The antibody covered a patch on a thioredoxin-like fold domain-containing protein from Ignavibacteria. There, a loop bearing basic and hydrophobic side chains lay beside a largely hydrophobic strand, with charged residues around the rim.

Target sequence: MNIILLITNHCNACARAREQLKDIQSNNPEINADIRHINSFEDKRIFITPAWIVNGELFAYGDIDRDKLISKTKLRKNAVH

Starting antibody variable domains: VH: EVQLVESGGGLVQPGGSLRLSCAASEFTLSDHAMSWVRQAPGKGLEWVSVIGINGNTWYADSVKGRFTISRDNSKNTLYLQMNSLRAEDTGVYYCARIDHPGFEYWGQGTLVTVSS VL: DIQMTQSPSSLSASVGDRVTITCQASQDVISILNWYQQKPGKAPKLLIFDATKLQTGVPSRFSASGSGTDFTFTISSLQPEDIATYYCHQFRRIPLTFGQGTRLEIK

Backbone model:
Amino acid sequence: MNIILLITNHCNACARAREQLKDIQSNNPEINADIRHINSFEDKRIFITPAWIVNGELFAYGDIDRDKLISKTKLRKNAVH
Amino acid sequence: EVQLVESGGGLVQPGGSLRLSCAASEFTLSDHAMSWVRQAPGKGLEWVSVIGINGNTWYADSVKGRFTISRDNSKNTLYLQMNSLRAEDTGVYYCARIDHPGFEYWGQGTLVTVSS
Amino acid sequence: DIQMTQSPSSLSASVGDRVTITCQASQDVISILNWYQQKPGKAPKLLIFDATKLQTGVPSRFSASGSGTDFTFTISSLQPEDIATYYCHQFRRIPLTFGQGTRLEIK
């Protein structure tokens, strides 16, 4: 799974999204993630932040819903013994 | 506390031009995507145009080539330049700020009437 | 383009009734769908964002569910102040299309 989180400067919602991405990666260390400024992103149709690009496609704006992310993609649950 | 105030609406002949303004207060306009949404009398809401944080612009097919969205960051103001106006462009024009993917803040609207 | 179809187009109900409005997208919008309330002569007001999340200050009698293409908006116990037109709106893809609206009246 590849996640690109698009952000802008001076964006409180982007700060929350960074923390959410950190939490997701801590439970799923195999995830490739990149945080990029929206102006560097090739798809100029993405125009607001924070934007979550999952496997090359827009998945969500704003705060991420982990349950919807898991149901749409194969995310490893927390290690269950 | 966030305020958006539209102005510049009025009566205009078909083929005429108008420029709508949307003055923003209590936030920096260039930090947000901004949109124009219109509503014909007795009809539903219709998205018109958006300007992204990145400065890119998009338009509904019905206005493409005739309308131009822009902003002046020094005046904290959003604009809609409307050229080649048609009767079907008649309606109330709202500006809206985009927050979480949606229009969280709206102005009260400005009426545009295109009539012979 | 993604078309948004609301049902019903208009509806009359009594105070205290449960009201349900549906919205269908012609293509997958994931959960990037909002619900707006517009009272006569007023600007629209955002009630529900991200398909299910209640905007701050919105009464708990309002709720919504769905994902993908099929979405539902519910008022659990209709109040007199809920007379309005309700719109769904997808934000996944430009053009950012609205449903045609549902006009709600109280008997």

Residues are numbered sequentially along each chain. All structures and binding effects described here were predicted by computation, and none was measured.

At the start, F47 in the target loop was surrounded by heavy-chain A33, V50 and W58 and light-chain F91, I94 and L96. Light-chain I30, I32 and R92 met the target strand, which ran from E57 to Y61.

## Round 1

Heavy-chain G52R with light-chain D50L was expected to give a much weaker binder, so the starting antibody remained the working design. The glycine had grazed target F47, and the aspartate had made a backbone hydrogen bond with target K68. Arginine may have crowded the target loop, but the variant could not be placed reliably.

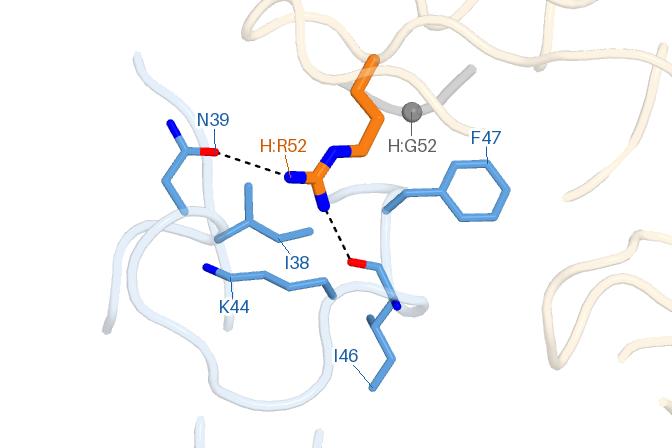
Heavy-chain G52R, with the old residue gray, the new one orange, and target I38, N39, K44, I46 and F47 blue. In every panel, a dashed line is a polar contact in that particular model; the text goes by what most predictions agree on, which may be fewer bonds.

## Round 2

Light-chain D28Q and I94W made a predicted weaker binder and were dropped. Glutamine could not keep the aspartate's salt bridge to target K72, and tryptophan was perhaps too large for the isoleucine's place against target F47. The new binding geometry was too uncertain to confirm either explanation.

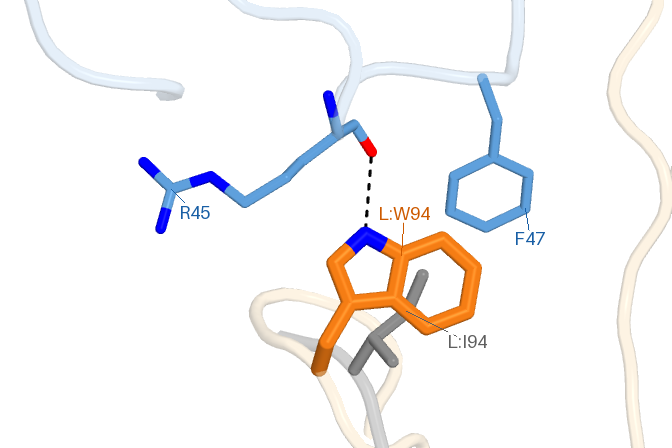
Light-chain I94W beside target R45 and F47.

## Round 3

With light-chain I30V, the antibody was expected to be a much stronger binder and became the working design. Valine, one carbon smaller, still rested on target F59. Light-chain R92 gained packing and a backbone hydrogen bond with target L58, while heavy-chain H100 reached target G62. The shorter side chain may have let the antibody settle closer to the strand.

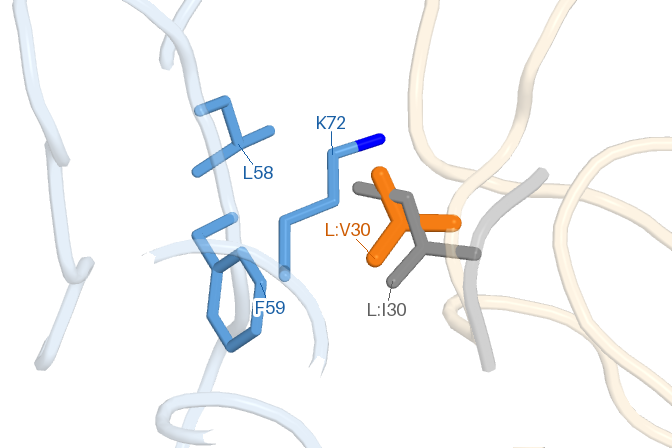
Light-chain I30V with target L58, F59 and K72.

## Round 4

Heavy-chain V50S and D99G were rejected as giving a much weaker predicted binder. Serine still touched target F47, but glycine lost the aspartate's faint contact with target I48, and heavy-chain I53 lost its backbone hydrogen bond to F47. Either a polar group beside the aromatic ring or a more flexible antibody loop could have been responsible.

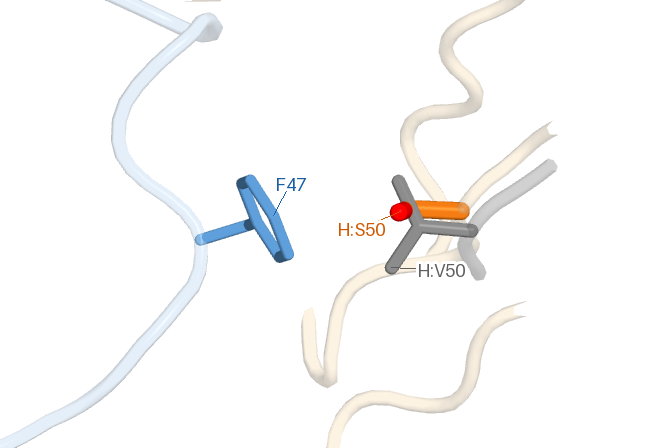
Heavy-chain V50S next to target F47.

## Round 5

Heavy-chain W58F and I98L yielded an expected stronger binder, and both were carried forward. Phenylalanine kept the contacts with target K44 and R45 and added F47, while leucine reached target I48 as well as F47. Heavy-chain N54 also gained hydrogen bonds to the target loop's backbone. Together, these conservative substitutions seemed to improve the fit while preserving its hydrophobic character.

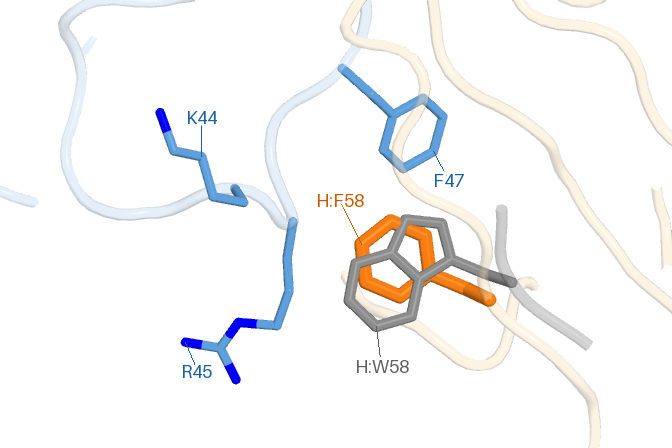
Heavy-chain W58F with target K44, R45 and F47.

## Round 6

Heavy-chain V50Y was predicted to weaken binding, so valine stayed. Tyrosine still met target F47 and added a hydrogen bond to the backbone of target R45, but heavy-chain I53 and N54 lost hydrogen bonds to the same loop. The larger ring apparently gained its bond by displacing its neighbors.

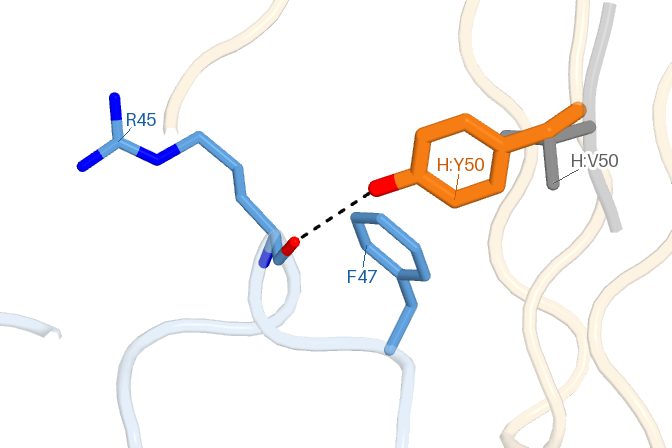
Heavy-chain V50Y near target R45 and F47.

## Round 7

The variant carrying light-chain I32F and R92I was expected to be a much weaker binder and was discarded. Phenylalanine added target F59 to its position's strand contacts, but isoleucine lost the arginine's packing and hydrogen bond at target L58. Heavy-chain hydrogen bonds to the target loop also disappeared, suggesting that the antibody had shifted.

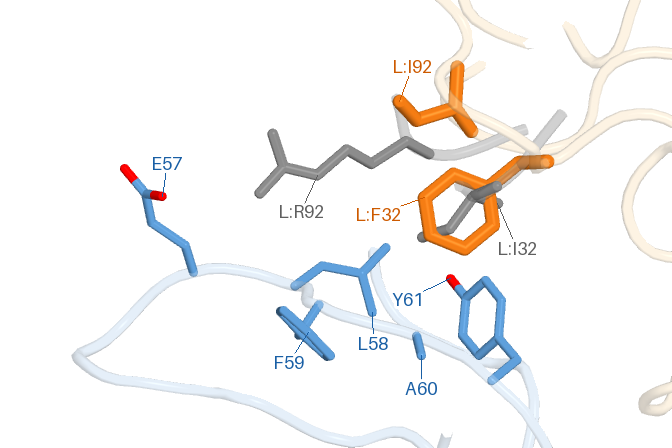
Light-chain I32F and R92I along target E57 to Y61.

## Round 8

Pairing heavy-chain F58Y with light-chain R92Y gave a predicted weaker binder, and neither was kept. The heavy-chain tyrosine exchanged packing against target K44 for a hydrogen bond to its backbone. The light-chain tyrosine touched target L58 without the arginine's hydrogen bond, and light-chain V30 left target F59. Losses along the strand may have outweighed the new bond.

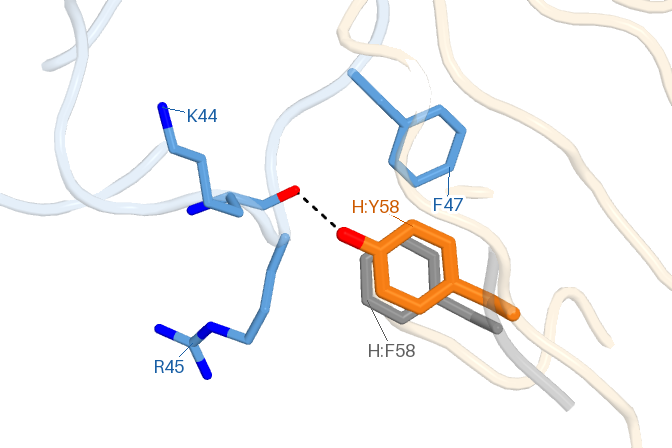
Heavy-chain F58Y beside target K44, R45 and F47.

## Round 9

Light-chain I32W alone was expected to make a much weaker binder, and isoleucine was retained. Tryptophan kept contact with target L58 and Y61 but lost A60, while heavy-chain A33 and I53 lost contacts with the target loop. The resemblance to round 7 suggested that a bulky ring here pushed the antibody out of position.

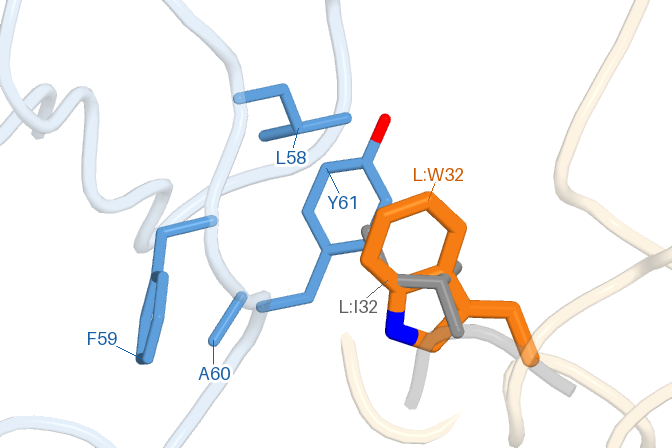
Light-chain I32W with target L58, F59, A60 and Y61.

## Round 10

Heavy-chain V50W and H100Y lowered predicted affinity and were set aside. Tyrosine touched target Y61 and G62 as histidine had, and tryptophan reached target R45 in addition to F47. As in round 6, heavy-chain I53 and N54 lost hydrogen bonds to the loop, consistent with crowding at heavy-chain position 50, although the tyrosine could also have contributed.

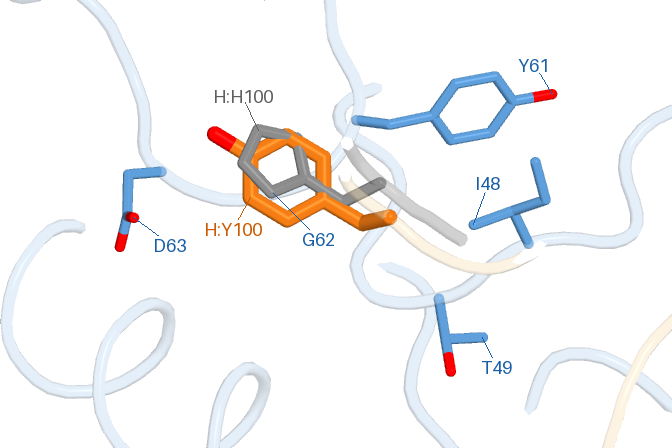
Heavy-chain H100Y among target I48, T49, Y61, G62 and D63.

## Round 11

Heavy-chain T57I left expected binding about the same and was not adopted. Neither side chain made lasting contact with the target, which probably explained the indifference.

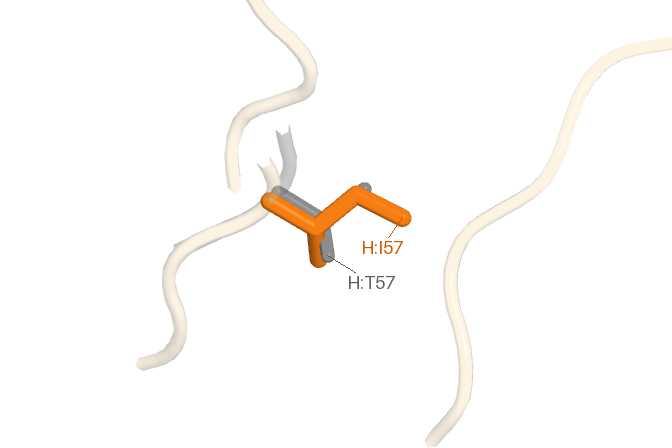
Heavy-chain T57I, with no target residue near enough to show.

## Round 12

After light-chain K53F, the antibody was expected to be a comparable binder, so the working design stood. Lysine had only brushed target D63, and phenylalanine found no stable partner. Some heavy-chain packing against the target loop was lost without evident cost.

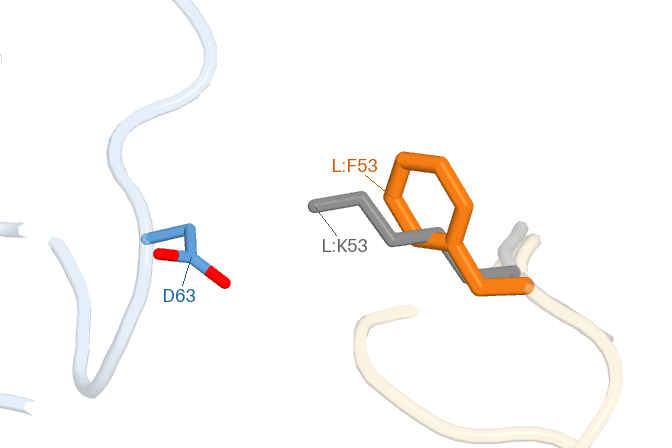
Light-chain K53F near target D63.

## Round 13

Light-chain I94L made little difference to predicted binding and was not kept. Leucine preserved the contact with target F47 and added target R45, suggesting that a similarly sized aliphatic side chain served equally well.

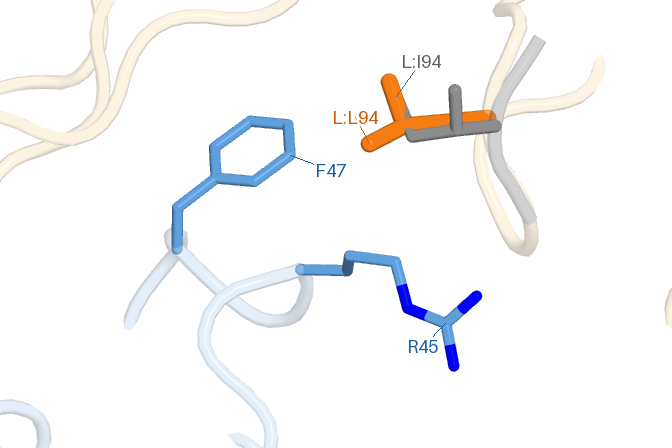
Light-chain I94L beside target R45 and F47.

## Round 14

Combining heavy-chain D99T with light-chain I94L produced an expected binder of similar strength, leaving the working design unchanged. Threonine, like aspartate, merely skimmed target I48, and leucine again reached target R45 and F47. Heavy-chain I53 moved from target I48 to T8, and heavy-chain N54 lost loop contacts, with no apparent net effect.

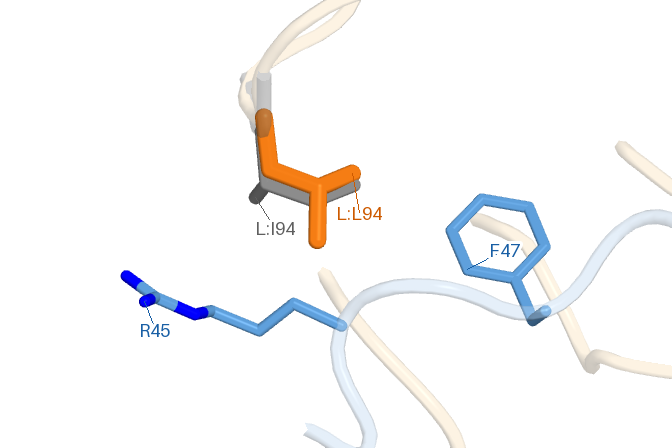
Light-chain I94L with target R45 and F47.

## Round 15

Light-chain K53L was predicted to be neutral for binding, and lysine stayed. Leucine gave up the marginal contact with target D63, again implying that this pairing of charges contributed little.

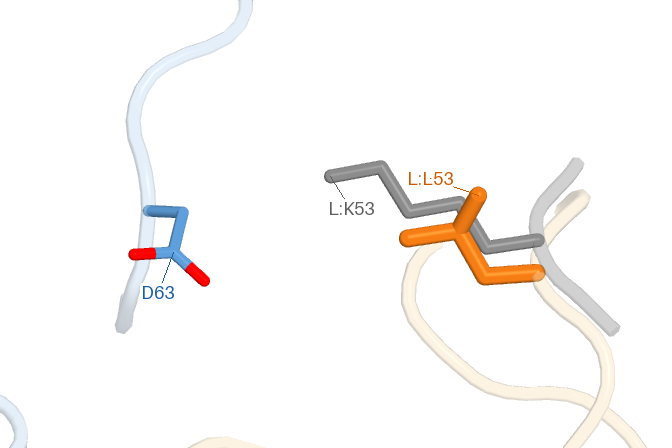
Light-chain K53L and target D63.

## Round 16

With heavy-chain P101K and light-chain Q55H, the antibody was expected to be a stronger binder and became the working design. Neither position held a steady target contact immediately before or after the change. Heavy-chain H100 gained target P50, and heavy-chain I53 and N54 rearranged much as in the neutral round 14. The contacts did not clearly explain the gain.

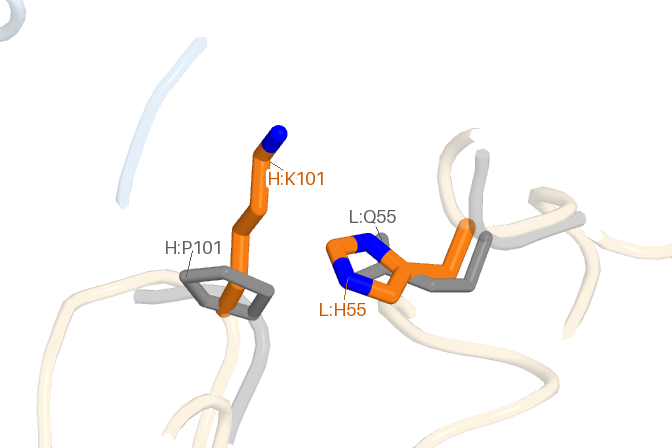
Heavy-chain P101K and light-chain Q55H, with no target residue close enough to draw.

## Round 17

Heavy-chain D99Y and light-chain I94R gave a much weaker predicted binder and were rejected. Tyrosine extended the aspartate's glancing contact with target I48 to C11, A13 and T49 without packing firmly. Arginine kept the contact with target F47 but also met target R45, which heavy-chain F58 no longer touched. Repulsion between the arginines, the tyrosine's bulk, or both may have caused the loss.

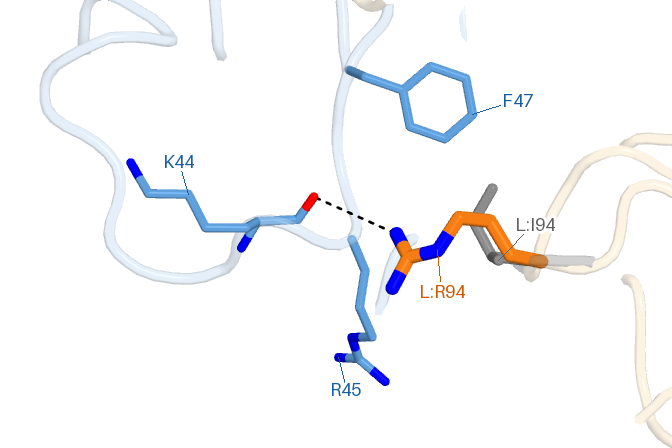
Light-chain I94R near target K44, R45 and F47.

## The resulting design

The best design carried heavy-chain W58F, I98L and P101K and light-chain I30V and Q55H. Its interface was modelled with confidence, and it was expected to be a much stronger binder than the starting antibody.

Final sequence: VH: EVQLVESGGGLVQPGGSLRLSCAASEFTLSDHAMSWVRQAPGKGLEWVSVIGINGNTFYADSVKGRFTISRDNSKNTLYLQMNSLRAEDTGVYYCARLDHKGFEYWGQGTLVTVSS VL: DIQMTQSPSSLSASVGDRVTITCQASQDVVSILNWYQQKPGKAPKLLIFDATKLHTGVPSRFSASGSGTDFTFTISSLQPEDIATYYCHQFRRIPLTFGQGTRLEIK

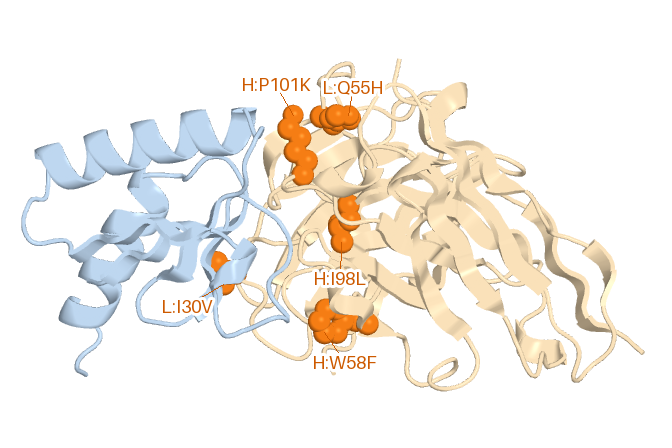
The final complex, with the target pale blue, the antibody pale orange and the substituted side chains as orange spheres.

The predictions favored a close hydrophobic fit around target F47 and I48, built from small or aliphatic side chains at heavy-chain A33, V50 and L98 and light-chain I94, with phenyl rings at heavy-chain F58 and light-chain F91. Along the target strand, they favored compact, branched light-chain V30 and I32, plus light-chain R92, which formed a salt bridge with target E57 and hydrogen-bonded to the backbone of L58. Heavy-chain H100 laid its ring against target P50, Y61 and G62, and polar light-chain S31 hydrogen-bonded to target K68.

The clearest things to avoid were large aromatic side chains at heavy-chain position 50 and light-chain position 32. Paired substitutions argued less directly against replacing heavy-chain G52 or light-chain R92, and against tryptophan or arginine at light-chain position 94. Within the contact surface, modest changes of shape were predicted to serve better than added bulk.